The Barwin domain of pro-hevein, from Hevea brasiliensis, posed a mixed chemical problem. Its site combined acidic and small polar side chains, which need hydrogen-bond partners once water is displaced, with aromatic and aliphatic ones, which need close packing.

The target sequence was: GSASNVLATYHLYNSQDHGWDLNAASAYCSTWDANKPYSWRSKYGWTAFCGPVGAHGQSSCGKCLSVTNTGTGAKTTVRIVDQCSNGGLDLDVNVFRQLDTDGKGYERGHITVNYQFVDCGD

The starting antibody Fv was: VH: QVQLVQSGAEVKKPGASVKVSCKASGYTFTGYAIHWVRQAPGQGLEWMGRISMNSGYIKYAPRLQDRVTMTRDTSTSTVYMELSSLRSEDTAVYYCARNGHRLSLAYWGQGTTVTVSS VL: DVVMTQSPLSLPVTLGQPASISCKSSQSLQDYFGQSYLHWFQQRPGQSPRRLIYKASNRLSGVPDRFSGSGSGTDFTLKISRVEAEDVGVYYCMQDLKTPYTFGQGTRLEIK

Backbone model:
Amino acid sequence: GSASNVLATYHLYNSQDHGWDLNAASAYCSTWDANKPYSWRSKYGWTAFCGPVGAHGQSSCGKCLSVTNTGTGAKTTVRIVDQCSNGGLDLDVNVFRQLDTDGKGYERGHITVNYQFVDCGD
Amino acid sequence: QVQLVQSGAEVKKPGASVKVSCKASGYTFTGYAIHWVRQAPGQGLEWMGRISMNSGYIKYAPRLQDRVTMTRDTSTSTVYMELSSLRSEDTAVYYCARNGHRLSLAYWGQGTTVTVSS
Amino acid sequence: DVVMTQSPLSLPVTLGQPASISCKSSQSLQDYFGQSYLHWFQQRPGQSPRRLIYKASNRLSGVPDRFSGSGSGTDFTLKISRVEAEDVGVYYCMQDLKTPYTFGQGTRLEIK
């Protein structure tokens, strides 16, 4: 599934400082995915998911999204590790920064994205 | 509902070790990290460290890292904190506390009083 | 370590009157987007601490709306608009941006 013109905000997960440990980051999906190998947990940047297309909660944990900033065209793949309530995505701050190549997301506190569920390749 | 039930009060002599347990119930144990925080009599709170339940990854407070060991037993849903080479200034109430979703220290155990005296 | 300094350390308040507690950090508690990782806890006599406020100003569910938090960066305030008898206890600010997590010394609120 895919969705267009979706709100994306940011959250500080400190993924690198936490050794990509979902328990340490207090992520919702930690209940089911904390024991995944390091290579899985660190393969993609992280996001919380509450968008208009796709199941919310446990059934989306571990799935991957291709995310495009509509304002800049910047794109990356992320893994769903968490739940949110903004109606869109809540990206790890490092992912948000990667997509915010024109700095306007920083100024506004959010960006507008398109996303598509994609195969994580694992 | 989330419950963290700690072991009973301990009295120890200087130089000994103490091991405090924290038994969790009401949630999926491996889903949340647990912290230890202590409070000396009439004093404030001191964070001692955090242990992740599934991976066993630990972050200790640097001031205590040479004397504290945290472990967990997923089969009994229990976290342990062991403090060695006890001194009188280690007299405190020791709390375990669980993370919540995006919140550190969201749920607290009842506390365990450890008294170190000669 | 990030040092957290509270004032006052002792706060006698008349029932129904406002109370204000200051917390200052030795370093900025802001992330890249300006969110401050400063939290407020309450410890009632004989009880374990409980969280009241997260990220400077966000009240947890079940916390009365007479509690409010404000501030950013290094300077933070907890306010109680109308102190009630049940508010007696010690209040701590805490930061979790950097390990070790650190608390203020505590502010003892009492009814005078």

All structures and binding outcomes here came from a model's predictions, and none was measured in an assay. HC and LC mark the antibody's heavy and light chains, and residues without a prefix belong to the target. Numbering runs sequentially along each chain. Each mutant was made from and compared with the parent sequence, the best design up to that point.

At the start, HC R102 in CDR-H3 formed salt bridges with D82 and D90 and hydrogen bonds with H11 and Y13. CDR-H1 and CDR-H2 gathered around N23, while CDR-L1 covered a largely hydrophobic patch.

The first mutant combined HC G31->Q, HC A33->N and HC N54->H. The glycine backbone had hydrogen-bonded to N23 and S30, the alanine had rested on N23, and the asparagine had lain against A34 and N35. We would expect much weaker binding than the parent's. No reliable pose emerged. Three larger side chains may have crowded this region, but none could be blamed individually.

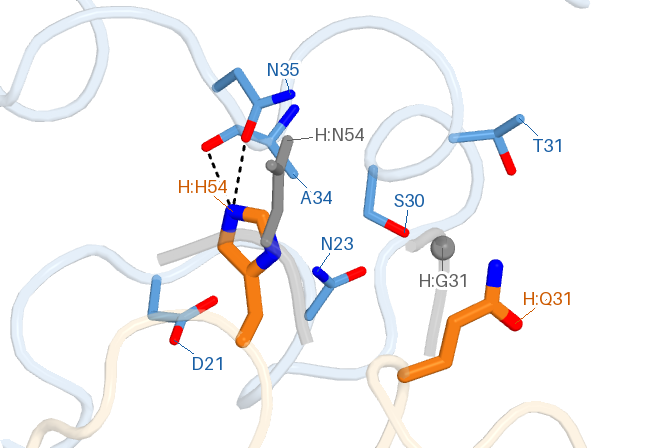
HC N54->H and HC G31->Q are shown near N23, S30, A34 and N35, with old side chains gray, new ones orange and target residues blue. In every panel, a dashed line is a polar contact in that particular model; the text counts only contacts that most of the models share.

The next mutant, LC Y32->V, replaced a CDR-L1 ring lying against R97 and Y106. The predicted change in binding was a large decrease. The antibody could not be placed with confidence; valine was probably too short to cover the surface the flat ring had reached.

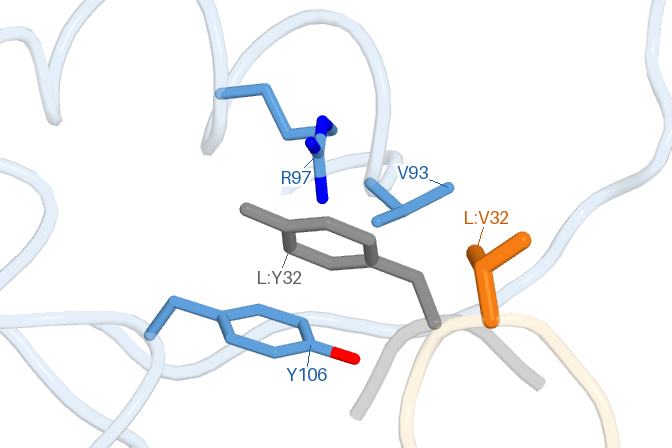
LC Y32->V is shown with V93, R97 and Y106.

HC S52->V, HC N99->L and LC Q35->I made three polar positions hydrophobic. The serine had hydrogen-bonded to D21 and touched N23, the asparagine had hydrogen-bonded to S26, and the glutamine had grazed Y10. The modelled effect on binding was strongly negative, and the pose became uncertain. Aliphatic side chains cannot supply those hydrogen bonds, which plausibly cost D21 and S26 a partner each.

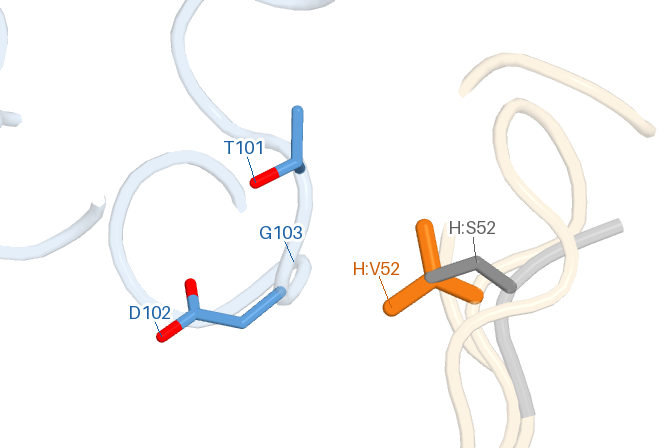
HC S52->V is shown with T101, D102 and G103, the old binder laid onto the new pose.

HC R50->F, LC Y32->N and LC F33->L came together. The arginine had touched A24, and the tyrosine R97 and Y106. The phenylalanine had nestled among Y10, V93, F96 and Y106, its backbone hydrogen-bonded to Y10. In our computational screen, this mutant was predicted to weaken binding greatly. It gave no trustworthy complex. Losing both CDR-L1 rings was a likely cause, though the HC change may have contributed.

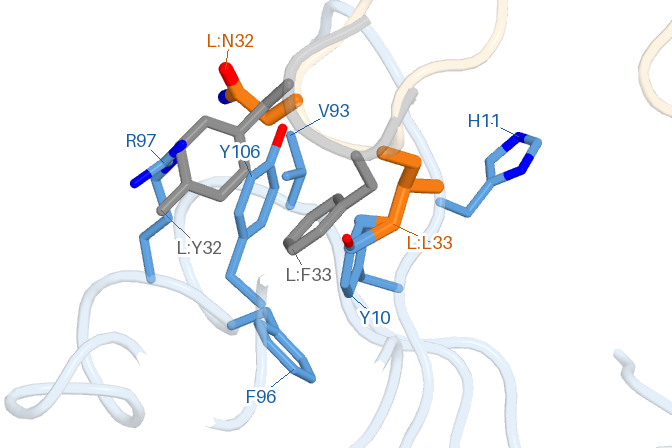
LC F33->L and LC Y32->N are shown with Y10, V93, F96, R97 and Y106.

HC Y32->N, HC N54->F and HC L103->I replaced a tyrosine that brushed N23 and T31, the asparagine against A34 and N35, and a leucine that skimmed S26. We would expect binding on par with the parent's. HC F54 lay against N23 and A34 and made a backbone hydrogen bond to N23, while CDR-H1 lost two such bonds to N23 and rearranged around T31. Gains and losses apparently cancelled.

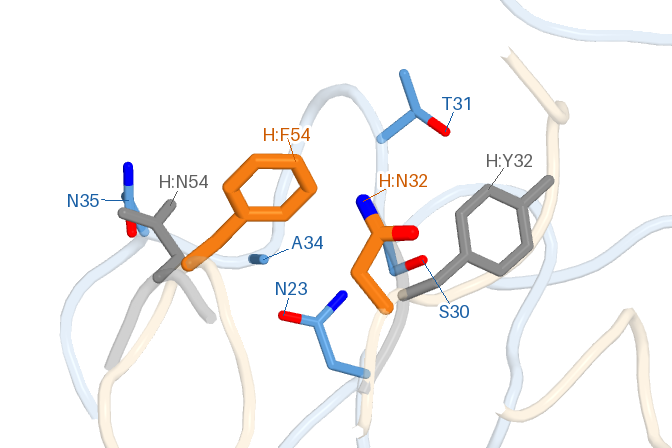
HC N54->F and HC Y32->N are shown with N23, T31, A34 and N35.

In CDR-H3, HC N99->Y and HC G100->T replaced the asparagine hydrogen-bonded to S26 and a glycine that just reached the same residue. The computed change in binding was a steep decrease, with no dependable pose. Both mutants that altered HC N99 had fared badly, suggesting that a small polar side chain suited S26, although neither isolated that change.

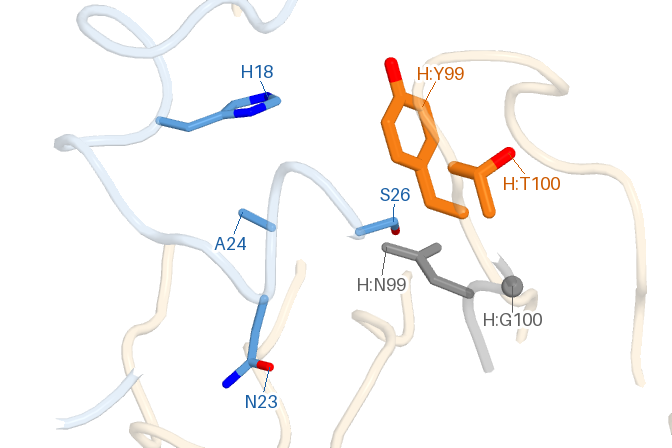
HC N99->Y and HC G100->T are shown with H18, N23, A24 and S26.

HC F29->S altered a CDR-H1 residue that had no consistent target contact. Its predicted effect on binding was positive, and the mutant became the parent sequence. The HC S29 backbone hydrogen-bonded to T31, the HC N54 backbone bonded to N23, and HC Y57 settled against D21. HC T28 lost contact with T31, as did HC T30 and HC A33 with N23. Removing the bulky ring probably let the loop reseat itself.

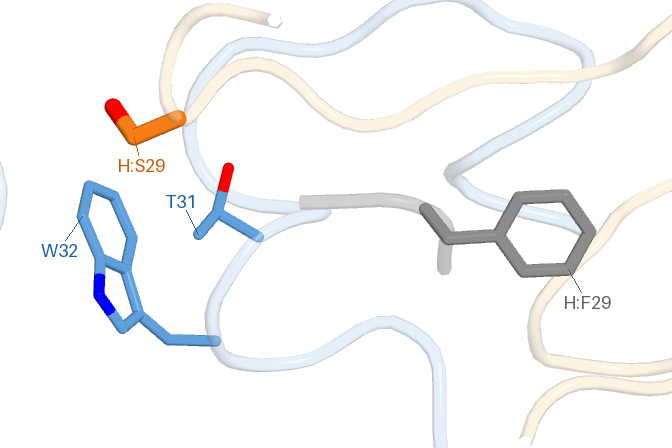
HC F29->S is shown with T31 and W32, the old binder laid onto the new pose.

HC Y32->F, HC M53->P and LC T99->S changed three marginal contacts: the tyrosine's with N23 and S30, the methionine's with N23, and the CDR-L3 threonine's with D17. Our screen predicted slightly stronger binding, and all three were carried forward. HC F32 rested on S26, HC P53 rested on N23, and HC A33 gained a backbone-to-backbone hydrogen bond with N23. LC S99 made no lasting contact. Proline may have stiffened CDR-H2 in a useful shape, but the credit could not be divided.

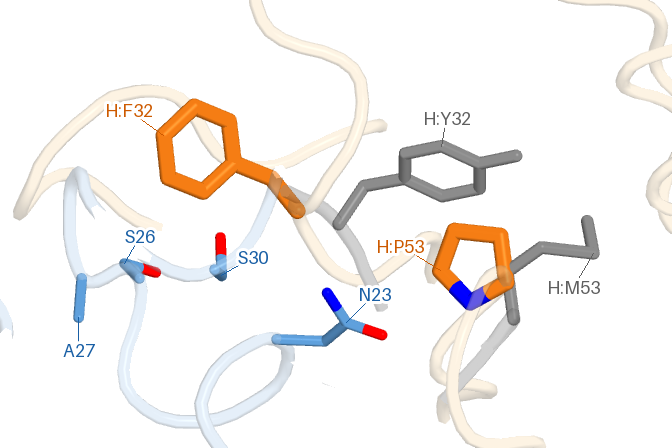
HC Y32->F and HC M53->P are shown with N23, S26, A27 and S30.

HC G100->E and HC S104->T replaced the glycine grazing S26 and a CDR-H3 serine with no steady contact. Essentially no change in binding was predicted. The glutamate still only grazed S26, and the threonine stayed clear. LC Y32 gained contact with V93 while HC A33 lost its bond to N23, perhaps an even trade.

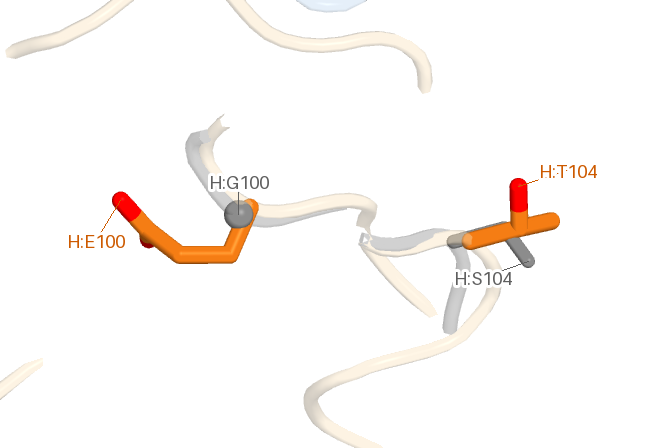
HC G100->E and HC S104->T are shown with no target residue close enough to draw.

HC G100->E was then paired with HC L103->Q, at two positions that had only brushed S26. The modelled effect on binding was neutral. The glutamate kept that faint contact and the glutamine lost it. HC H101 added packing against D82, possibly offsetting the lost contacts of HC A33 with N23 and LC Y32 with Y106.

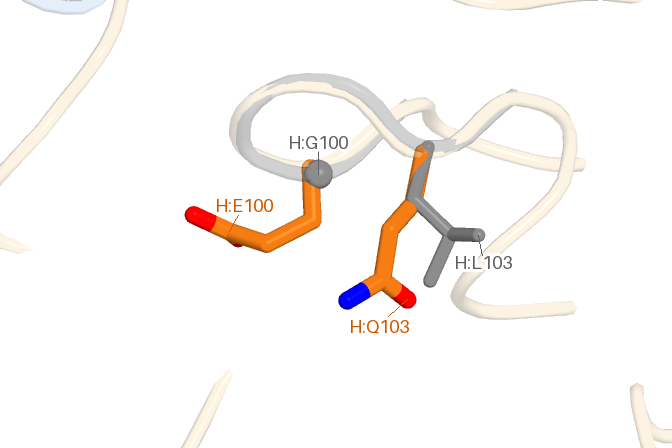
HC G100->E and HC L103->Q are shown with no target residue in drawing range.

HC L103->Q with HC S104->T changed the leucine skimming S26 and the uninvolved serine beside it. The screen predicted that binding would stay about the same. Neither new side chain held a target contact, which probably explained the tolerance. HC H101 gained packing against D82 and Q83, while HC Y57 left D21.

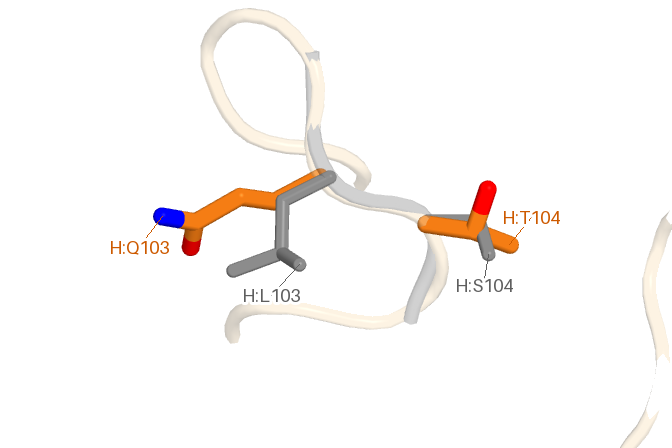
HC L103->Q and HC S104->T are shown with no target residue near enough to include.

HC L103->Q was also made alone, again replacing the leucine at the edge of S26. We would expect binding similar to the parent's. The glutamine made only glancing contact with S26, and new contacts elsewhere with A24, T31 and N35 brought no clear benefit. This position did not seem to need a hydrophobic side chain.

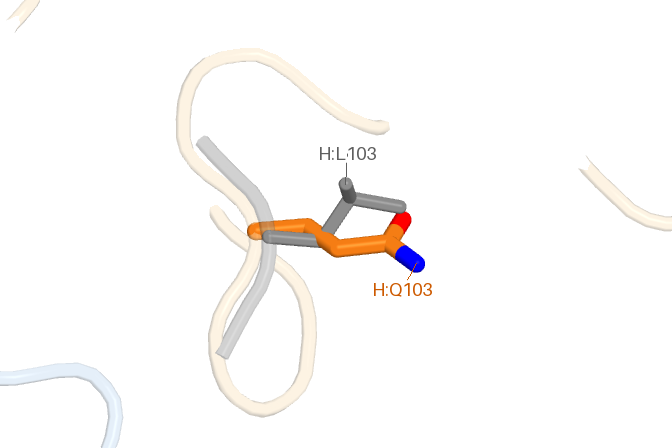
HC L103->Q is shown with no target residue close enough to draw.

HC G100->E and HC A106->V replaced the glycine beside S26 and a CDR-H3 alanine that lacked a stable contact. The predicted change in binding was negligible. HC E100 hydrogen-bonded to S26 through its backbone, so its charge apparently went unused there, and the valine stayed off the target. Contacts formed elsewhere with A24, T31 and A34, while HC H101 left Y28.

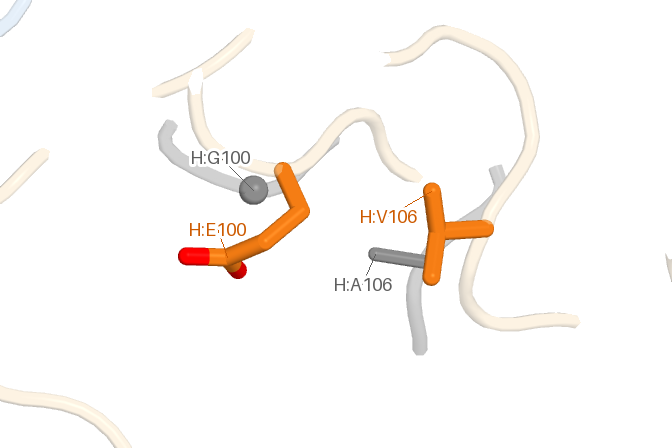
HC G100->E and HC A106->V are shown with no target residue in drawing range.

HC F32->Y, HC P53->F and LC Y37->L altered residues resting on S26, N23 and L12, respectively. The computed effect on binding was strongly negative. The leucine still met L12, but both new HC rings merely brushed N23. Hydrogen bonds to N23 from HC G31, HC A33 and HC N54 disappeared, although others formed with A24 and S30. A large ring in place of proline may have disrupted the fit around N23, but the other changes could not be excluded.

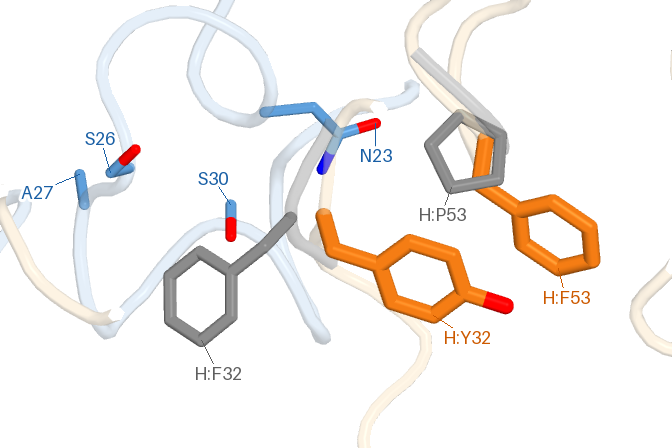
HC F32->Y and HC P53->F are shown with N23, S26, A27 and S30.

HC H101->R replaced a CDR-H3 histidine that lay against Y28 and hydrogen-bonded to D82. In our screen, it was predicted to weaken binding. The arginine formed a salt bridge with D82 and a hydrogen bond to the Q83 backbone, but left Y28. Despite further gains elsewhere, HC R102 lost its backbone bond to S26, and HC P53 and HC N54 lost contacts with N23. The longer side chain seemingly won its ion pair at the expense of the surrounding fit.

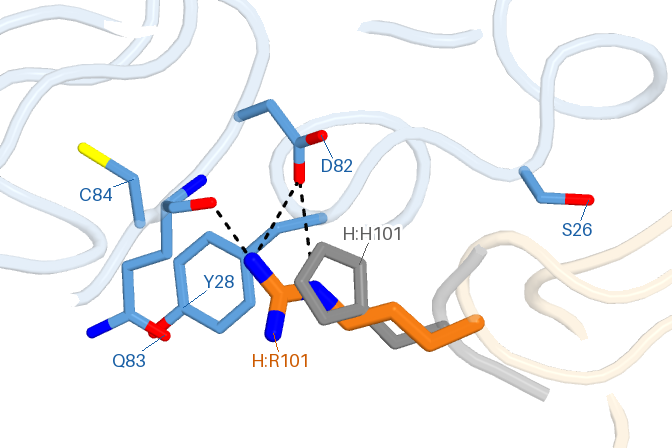
HC H101->R is shown with S26, Y28, D82 and Q83.

HC S104->T and HC A106->V altered two CDR-H3 residues without lasting target contacts. No appreciable change in binding was predicted, and the parent was retained. Neither new residue engaged the target, and gains elsewhere at A24, T31 and R41 may have balanced the loss of HC P53 packing against N23.

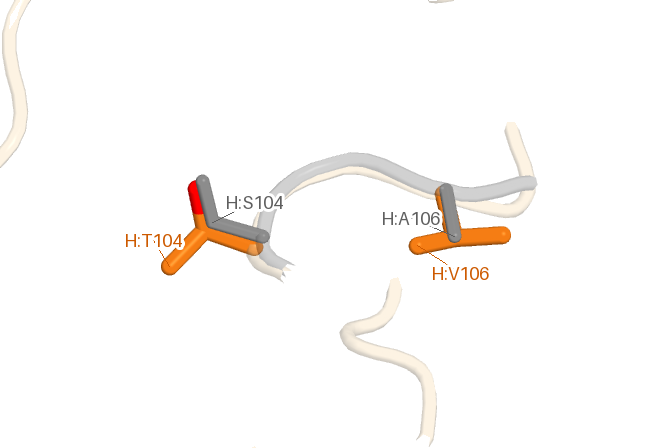
HC S104->T and HC A106->V are shown with no target residue near enough to include.

HC F32->Y and HC G100->E changed the ring resting on S26 and the glycine grazing it. We would expect slightly stronger binding than the parent's, and both changes were kept. Each new residue met S26 much as before, so the contacts did not explain the gain. The tolerance of tyrosine here suggested that HC P53->F or LC Y37->L had driven the earlier loss.

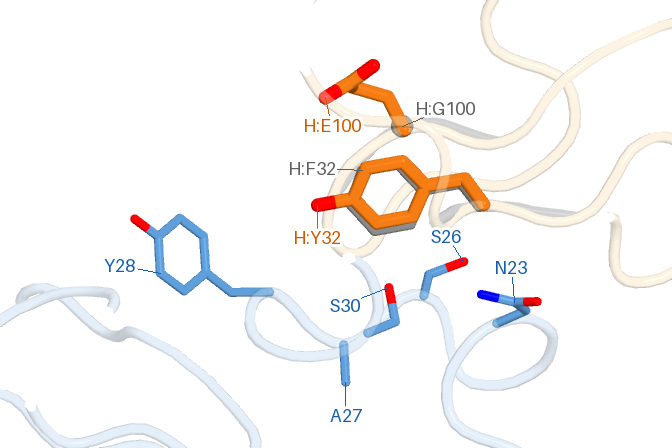
HC F32->Y and HC G100->E are shown with N23, S26, A27, Y28 and S30.

The best design overall was: VH: QVQLVQSGAEVKKPGASVKVSCKASGYTSTGYAIHWVRQAPGQGLEWMGRISPNSGYIKYAPRLQDRVTMTRDTSTSTVYMELSSLRSEDTAVYYCARNEHRLSLAYWGQGTTVTVSS VL: DVVMTQSPLSLPVTLGQPASISCKSSQSLQDYFGQSYLHWFQQRPGQSPRRLIYKASNRLSGVPDRFSGSGSGTDFTLKISRVEAEDVGVYYCMQDLKSPYTFGQGTRLEIK

It carried HC F29->S, HC M53->P, HC G100->E and LC T99->S, with HC Y32 restored. Its predicted binding was far better than the starting design's, and its interface was modelled with moderate confidence.

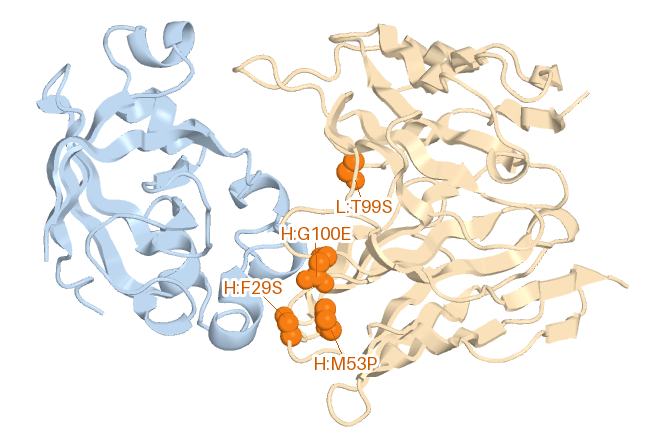
The final complex is shown with the target pale blue, the binder pale orange and side chains that differ from the start as orange spheres.

The predictions favored aromatic rings at LC Y32 and LC F33 over the patch around F96 and Y106, and small hydrogen-bonding side chains at HC S52 and HC N99 for D21 and S26. Of these, only LC Y32 was changed alone. Near D82 and D90, they favored histidine at HC 101 beside the salt-bridging HC R102, which was never varied. Compact residues, HC S29, HC G31 and HC P53, appeared to suit the loops around T31 and N23, whereas HC 100, 103, 104 and 106 made little contact and tolerated several substitutions. The predictions argued against stripping the CDR-L1 rings, making polar contacts hydrophobic, disturbing the hydrogen bonds around N23, or adding a salt bridge that displaced its neighbors.